How a nanobody's third loop meets a GIY-YIG domain: a step-by-step reading

The target is a bacterial GIY-YIG domain-containing protein, a small domain whose family is best known from DNA-cutting enzymes. The binder is a nanobody, a single antibody domain that reaches its partner mainly through three loops, CDR1, CDR2 and CDR3. Both chains are numbered sequentially from their first residue, so the nanobody numbers do not follow an antibody scheme.

Target sequence: MFFVYILQSVRRKRFYIGVSANVGKRLQEHNAGYTKSTKPYRPWRLIYSEAHPSKTKASKREWHLKHPAGYLEKRSIIEQYAQ

Starting nanobody sequence: QVQLQESGGGLVMTGGSLRLSCAVSGRILNLQSLAWFRQAPGKEREFVSGMGARGSYTYSADSVKDRFTISRDKTKNTVYLQMNSLKPEDTAVYYCAATFAEDEEDPGGVIFHLYWGQGTQVTVSS

Folding the sequences together gives this model.
């Protein structure tokens, strides 16, 4: 089971989209500073996740949400779950 | 700031063709993608077709993928939408859009910003 997840920066108006089999562990890694792209915007909180049966399907979903085809859906998800 | 200016809309008969243009000017550093969206009366805006700014991909909504083609003139910073076999349900205001990444090599990404043009009306009559 693979998850597409969205993080929100606690202190900045920023979001991050990723794929992981273990979102809890991955969130801890982000907040520990192990990921270059997310390190400057720590701390992060998980605001959304969705399950997919394979890494391939989760990666296609992640691509969609990061590109114009998925922009309006991504914005809707963020509007619903952002804190 | 980026500026997007659409043109080429108008009235066309069912089965006809139009070519929309979008001139992209102003600040284009970190331009990630260019796209067309449309909004029909009483409906929410929807994605039509998009491409990577450097030609890395093209992608179109299923409803138009066999009829509409997005392209770019690299020398003029202009993106096009060739619309063939037009149907009355294609009637909408068409918006050019651009996305910018704040950028990061990590495919996880960061916030990107989407900017819209003012739109051009396409009306397809029977």

All the structures and outcomes described here were computed by a structure prediction model; no experiment has tested them.

In the starting design, the binder's S33 and A35 (CDR1) sat against the target's P68, and its framework residues F37 and F47 covered L72 and the P68–A69 stretch. From CDR2, Y57 lay against W63 and H67, while Y59 met A69. CDR3 supplied the rest: E102 formed a salt bridge with R14, D106 met S37, I111 packed on F15, F112 on K74, and L114 on Y71. The target surface is thus a mixture of greasy, aromatic and positively charged residues. Each step below made two replacements in the current lead, meaning the running best design, and was judged against it.

The first step combined Y57S in CDR2 with I111V in CDR3. Predicted binding was weaker, and the starting design stayed the current lead. Y57 had rested on the target's W63 and H67, and S57 held neither. V111 did well by contrast, packing on F15, I17, K74 and I78 and pairing backbone to backbone with F15. A likely reason for the loss is that serine is too small to replace the tyrosine ring.

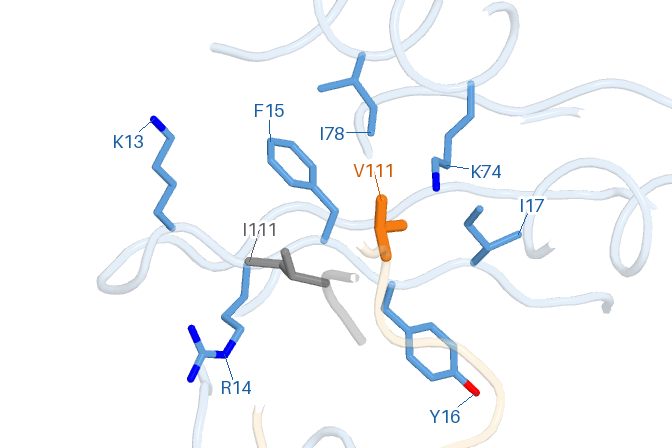
Close-up of I111V, with the old side chain gray, the new one orange and the target's residues blue, including F15, I17, K74 and I78. The close-ups each come from a single predicted structure, whose polar contacts are dashed; the text counts only contacts that most of the models share.

The next step paired G108F with I111Y, both in CDR3. This too was expected to reduce affinity, so the lead did not change. I111 had packed on the target's F15; Y111 only grazed Y71 and R75, and F108 found little beyond a marginal touch on K13. The whole binder shifted, although its E105 gained a salt bridge with R14. Two bulky rings may have been more than this part of the loop could seat.

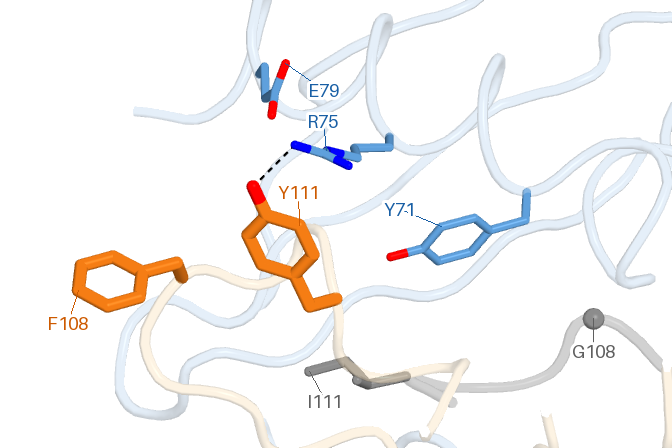
Close-up of I111Y and G108F, the old binder laid onto the new pose, with target residues Y71, R75 and E79.

V110F and I111V came next, neighbors in CDR3. Predicted binding was stronger, and this design became the current lead. V110 had made only slight contact with F15, whereas F110 packed on the target's Y16, S37, Y41 and W44. V111 made the same contacts it had shown beside Y57S. The larger aromatic ring plausibly helped by covering more of the surface around Y41 and W44, though the pair was tested together and the credit cannot be divided.

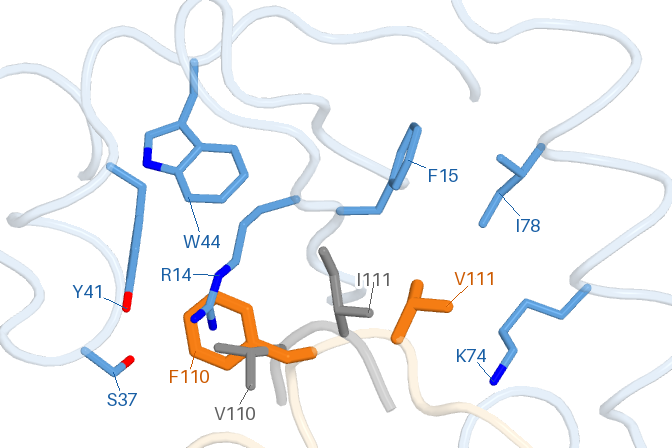
Close-up of V110F and I111V, with target residues F15, S37, Y41, W44, K74 and I78.

Y57F and F112S were then tried on that lead. Predicted binding was far weaker, and the design was dropped. F57 kept the contacts of Y57 with the target's W63 and H67. F112 was another matter: in the current lead it packed on K66, H67 and Y71, and S112 merely brushed Y71 and K74. The contacts therefore point to position 112, where a small polar side chain probably could not replace the ring.

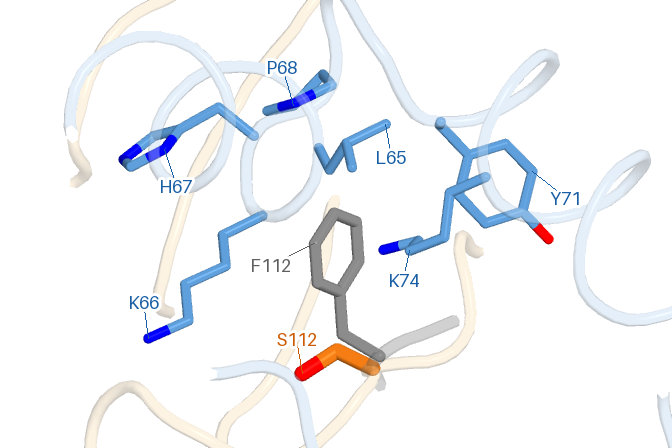
Close-up of F112S, with target residues K66, H67, Y71 and K74.

V111T was joined with H113N in the following step. The pair was expected to reduce affinity greatly, and the lead stood. V111 had packed on the target's F15, I17, K74 and I78 and paired with the F15 backbone; T111 kept no steady contact at all. H113 had only skimmed Y71, and N113 lost even that. Threonine is close to valine in size but more polar, which may suit this greasy spot poorly.

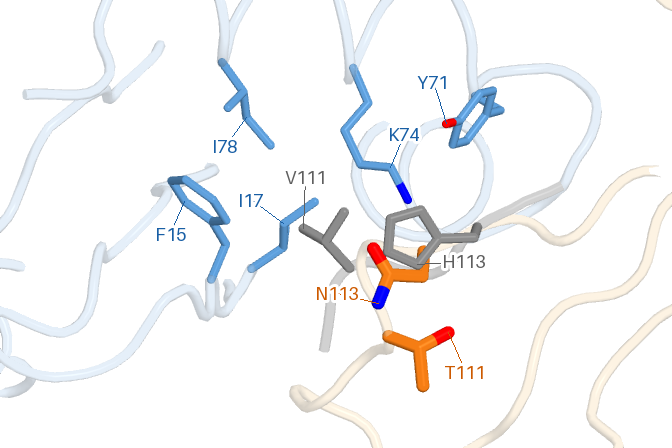
Close-up of V111T and H113N, with target residues F15, I17, Y71, K74 and I78.

Next came D103N with F112H. The result was again a large drop in predicted binding, and nothing was carried forward. N103 lightly touched the target's Y41 where D103 had lightly touched S37, a small change. H112 gave up the packing on K66 and H67 and kept only a faint contact with Y71. F110 and W116 picked up contacts with T38 and L72, without rescuing the design. Histidine is aromatic but more polar than phenylalanine, a possible reason it held on less well.

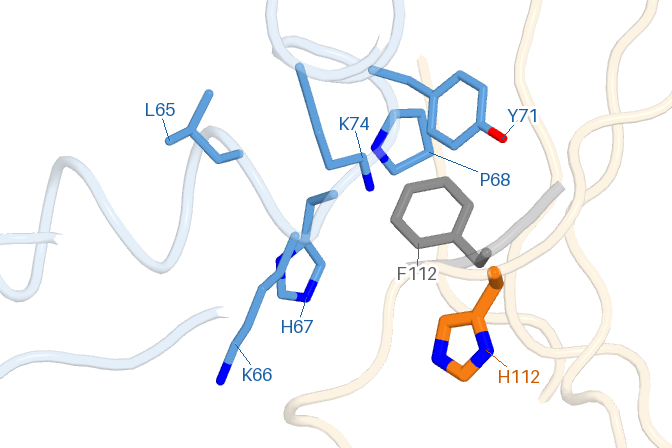
Close-up of F112H, with target residues K66, H67, P68, Y71 and K74.

E105N and F112N followed. Predicted binding fell sharply, so the current lead remained in place. E105 had formed a salt bridge with the target's K36, and N105 made no steady contact. N112, like S112 earlier, was left with a marginal touch on Y71 and K74. Two supports went at once: a charge pairing that neutral asparagine cannot make, and an aromatic contact. Their shares cannot be told apart.

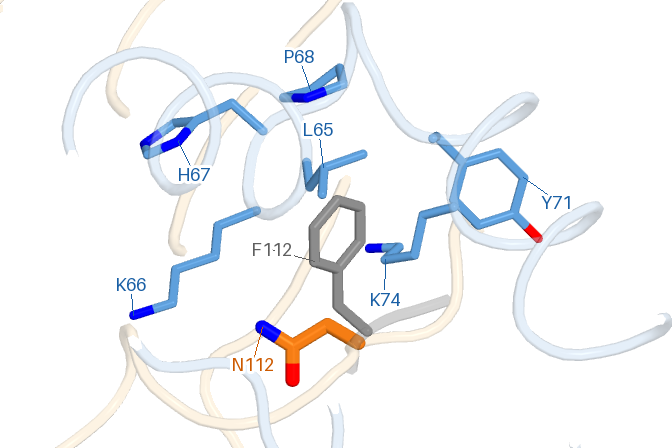
Close-up of F112N, with target residues K66, H67, Y71 and K74.

The step after that put G109D beside F110L. It was predicted to bind far more weakly and was not kept. G109 had paired backbone to backbone with the target's I17; D109 instead formed a salt bridge with R14. L110 left S37, Y41 and W44 and packed on F15, I17, K74 and I78, the ground V111 had covered in the lead. The new salt bridge evidently did not make up for this rearrangement in the model.

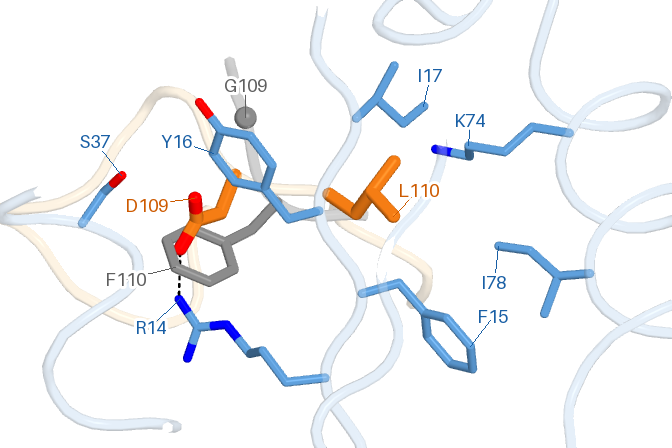
Close-up of F110L and G109D, with target residues R14, F15, I17, S37, K74 and I78.

F110Y and L114V were the next two replacements. Affinity was expected to drop a great deal, and the lead was unchanged. F110 had packed around the target's S37, Y41 and W44, but Y110 turned up against K66, and V114 barely met Y71, on which L114 had packed. The binder shifted, losing contacts from F37 to P68, Y57 to W63 and D106 to S37. S33 and T99 gained hydrogen bonds to Y71. Tyrosine's added hydroxyl may have disfavored the old site, but the shorter V114 is also a suspect.

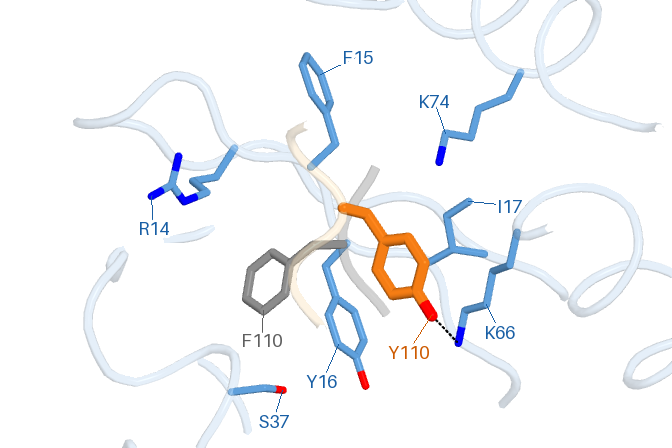
Close-up of F110Y, with target residues R14, F15, Y16, S37, K66 and K74.

S33V in CDR1 was then combined with D106I in CDR3. Predicted binding was much weaker, and the design was set aside. V33 still packed on the target's P68, as S33 had. D106 had hydrogen-bonded to Y16 and S37, while I106 made no steady contact. An isoleucine side chain cannot form such hydrogen bonds, which probably explains much of the loss.

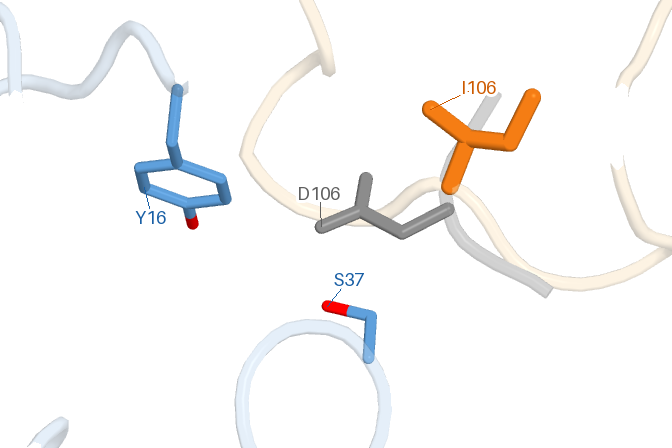
Close-up of D106I, with target residues Y16 and S37.

V111I and L114R shared the following step. The outcome was far worse in predicted binding, and the lead held. The model found no placement it could trust, so there are no new contacts to read. Before the change, V111 had packed on the target's F15, I17, K74 and I78, and L114 on Y71. Arginine would bring a positive charge to a greasy contact near other positive residues, a plausible objection, but isoleucine's share is unknown.

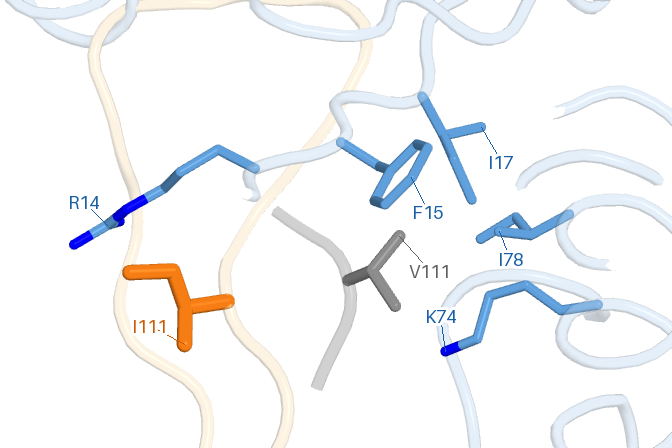
Close-up of V111I, the variant laid onto the earlier design's pose, with target residues F15, I17, K74 and I78.

D106W was tried together with L114V. This was also expected to reduce affinity strongly, and it was not carried forward. Again the model gave no dependable pose. What was at stake was D106's hydrogen bonding to the target's Y16 and S37, and L114's packing on Y71. Tryptophan is much larger than aspartate and carries no charge, so it probably could not take over that polar role.

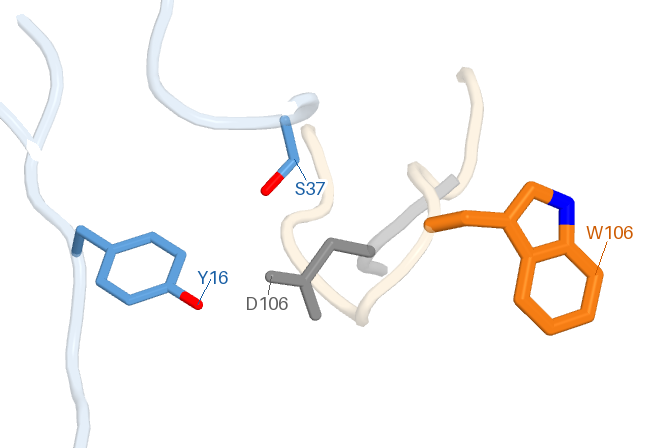
Close-up of D106W, the variant laid onto the earlier design's pose, with target residues Y16 and S37.

T99M and P107D, at opposite ends of CDR3, came next. Predicted binding was stronger, and this became the new current lead. Neither T99 nor P107 had a steady target contact. M99 packed on the target's H67 and P68, and D107 hydrogen-bonded to S37 while D106 let go of that residue. E102 also packed on R14, and D103 hydrogen-bonded to Y41. Both replacements seem to have turned idle positions into useful ones, a greasy side chain in one place and a polar one in the other, but neither was tested alone.

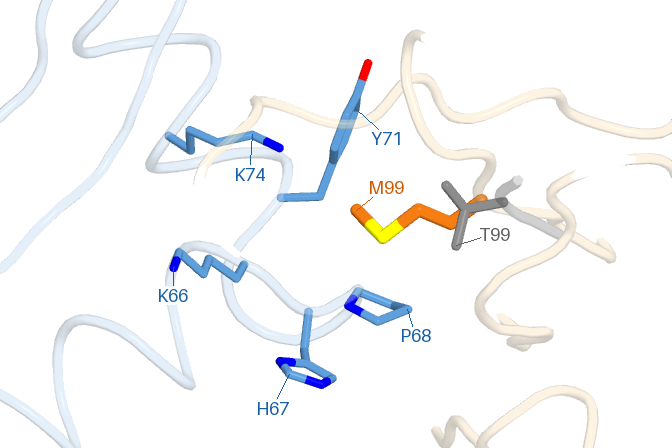
Close-up of T99M, with target residues H67, P68, Y71 and K74.

On this lead, G109I and F110Y were introduced together. Predicted binding was weaker, and the lead did not change. I109 took over the target's R14, S37, Y41 and W44, where F110 had been, and Y110 again went to K66. G109's backbone pairing with I17 disappeared, as did the hydrogen bonds from D103 to Y41, D107 to S37 and the G108 backbone to K66. A bulky side chain in place of glycine may have pushed the loop out of register.

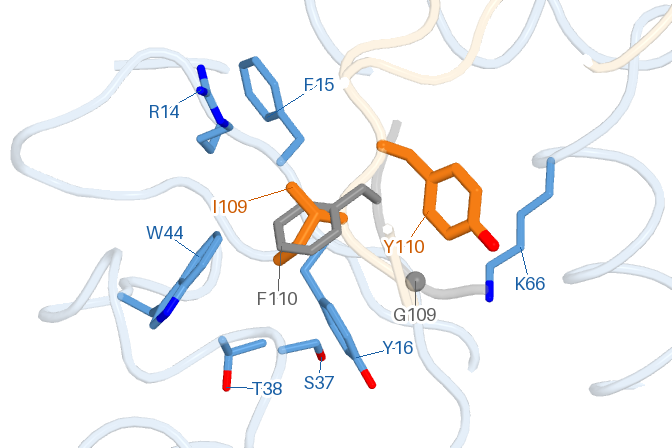
Close-up of F110Y and G109I, with target residues R14, Y16, S37, W44 and K66.

D103N returned, this time with F110H. Predicted binding was about the same, so the current lead was retained. N103 kept the hydrogen bond to the target's Y41. H110 stayed where F110 had been, against R14, S37, Y41 and W44, also reached Y16, and hydrogen-bonded to the backbone of S37. Histidine's flat ring seems able to do a similar job here, with the extra polar contact bringing no clear gain.

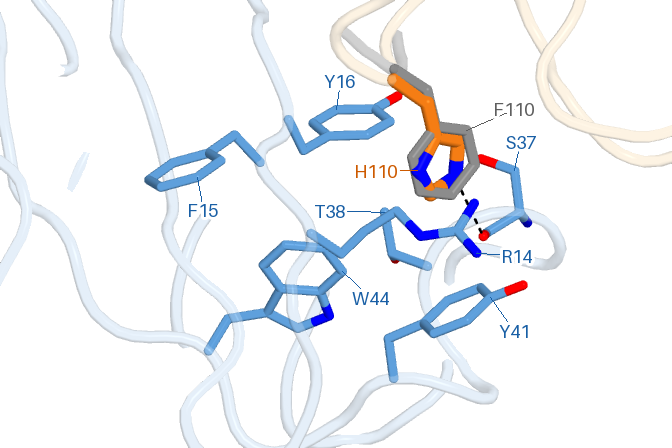
Close-up of F110H, with target residues R14, Y16, S37, Y41 and W44.

Y57L and G109T made up the next step. A large loss of predicted binding followed, and the design was discarded. L57 made no steady contact with the target's W63 or H67, and T109 lost the backbone pairing with I17. The binder shifted, and E102's salt bridge with R14 and D103's hydrogen bond to Y41 both went. Leucine is greasy but not aromatic, which may be why it did not hold Y57's place.

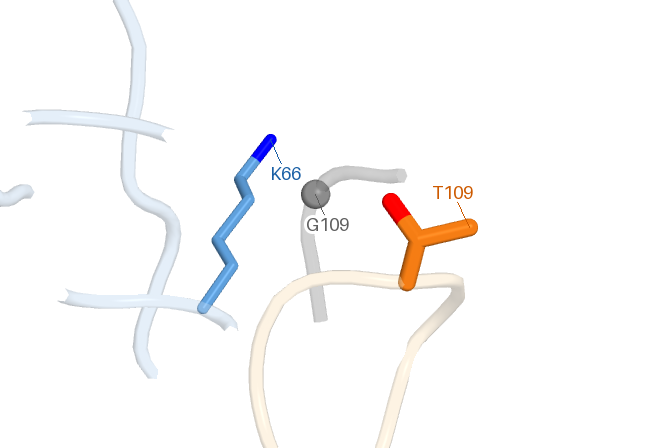
Close-up of G109T, the old binder laid onto the new pose, with target residue K66.

Y57R was then paired with G109A. Once more predicted binding was far weaker, and the lead stayed. R57 hardly reached the target's W63. A109, only slightly larger than glycine, had just faint contacts with F15, Y16, I17 and K66 in place of the backbone pairing with I17. Y59 also lost A69, and D107 lost S37. Position 109 appears to have little room for even a small side chain, though Y57R may account for part of the damage.

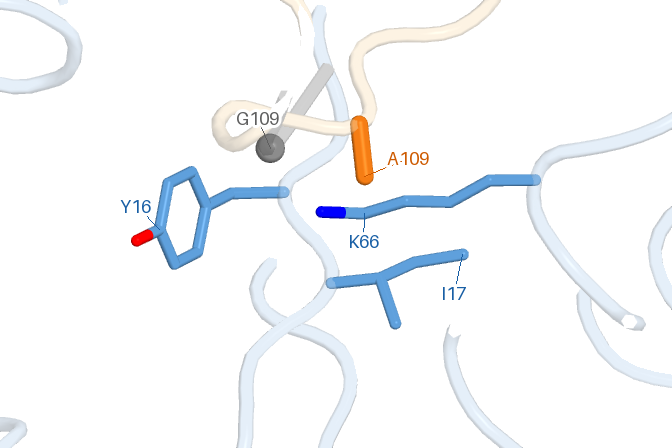
Close-up of G109A, with target residues Y16, I17 and K66.

A35Y in CDR1 and Y59K in CDR2 were the next pair. They were expected to reduce affinity severely, and the lead was kept. The binder settled in a different pose. Y35 left the target's P68 for L72 and R75 and hydrogen-bonded to the backbone of Y71; K59 left W63 and A69 for L72. Tyrosine is far bulkier than alanine, which may have forced the move, but Y59K could have contributed.

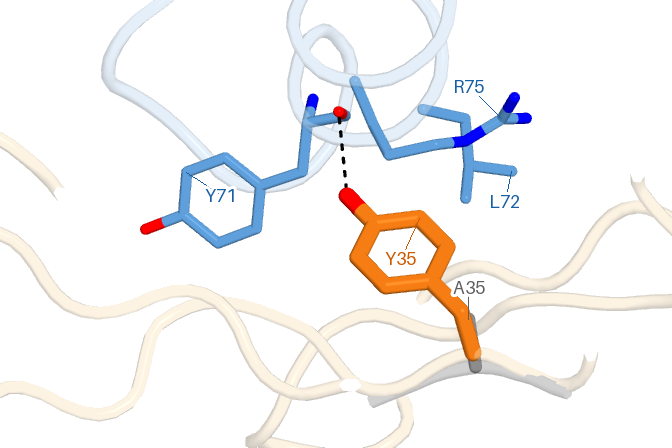
Close-up of A35Y, the old binder laid onto the new pose, with target residues Y71, L72 and R75.

S33G and G108N were tried next. Predicted binding was much weaker, and the lead was not replaced. G33 lost the contact S33 had made with the target's P68, while N108 kept the backbone hydrogen bond to K66. One small lost contact hardly accounts for so large a drop, and the contacts offer no fuller explanation.

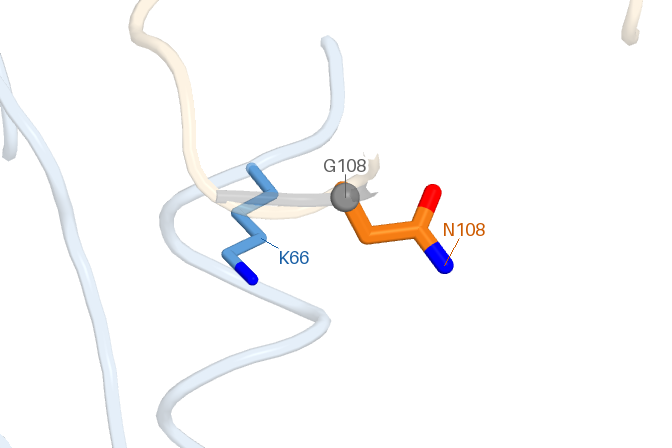
Close-up of G108N, with target residue K66.

That was the last step. The overall best design is the one carrying T99M, P107D, V110F and I111V, predicted to bind better than the starting nanobody, with only moderate confidence in its interface.

Final nanobody sequence: QVQLQESGGGLVMTGGSLRLSCAVSGRILNLQSLAWFRQAPGKEREFVSGMGARGSYTYSADSVKDRFTISRDKTKNTVYLQMNSLKPEDTAVYYCAAMFAEDEEDDGGFVFHLYWGQGTQVTVSS

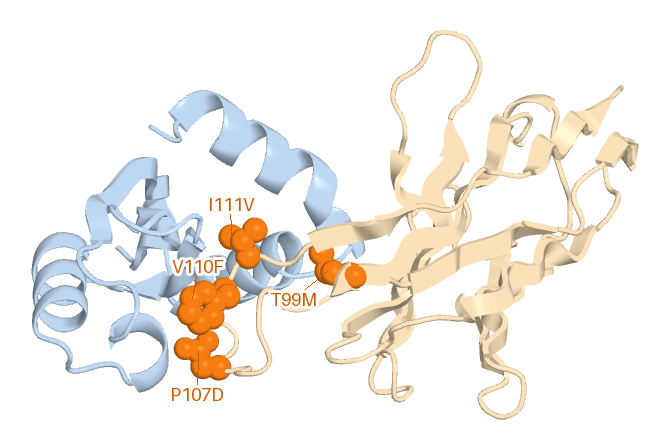
The whole final complex, target pale blue and binder pale orange, with the side chains that differ from the start as orange spheres.

What this target wants from a binder, so far as the predictions go, is a CDR3 that lies along the strand R14–I17 and reaches both neighboring helical surfaces. Position 110 favors a flat aromatic side chain against the target's S37, Y41 and W44: phenylalanine served, and histidine did about as well, while tyrosine moved to K66 both times and leucine went elsewhere. Position 111 favors a compact, greasy side chain against F15, I17, K74 and I78. Valine fits there; threonine and tyrosine lost the site, and isoleucine against valine was never cleanly tested.

Position 112 favored phenylalanine in the earlier lead, since serine, histidine and asparagine all came with large predicted losses. Position 109 is best left as glycine, because every replacement there lost the backbone pairing with I17. At 114, leucine against Y71 looks safer than valine or arginine. These lessons come from paired replacements, so the blame is shared.

Around the edge, the predictions favor an aromatic side chain at 57 for W63 and H67, a small one at 35 near P68, and a greasy one at 99 for H67 and P68. Acidic residues suit the polar, positively charged side of the site: E102 for R14, and D107 for S37. Above all, the predictions advise against bulk at glycine 109, against polar or poorly fitting side chains at 111, and against trading the aromatic contacts at 57 and 112 for small polar ones.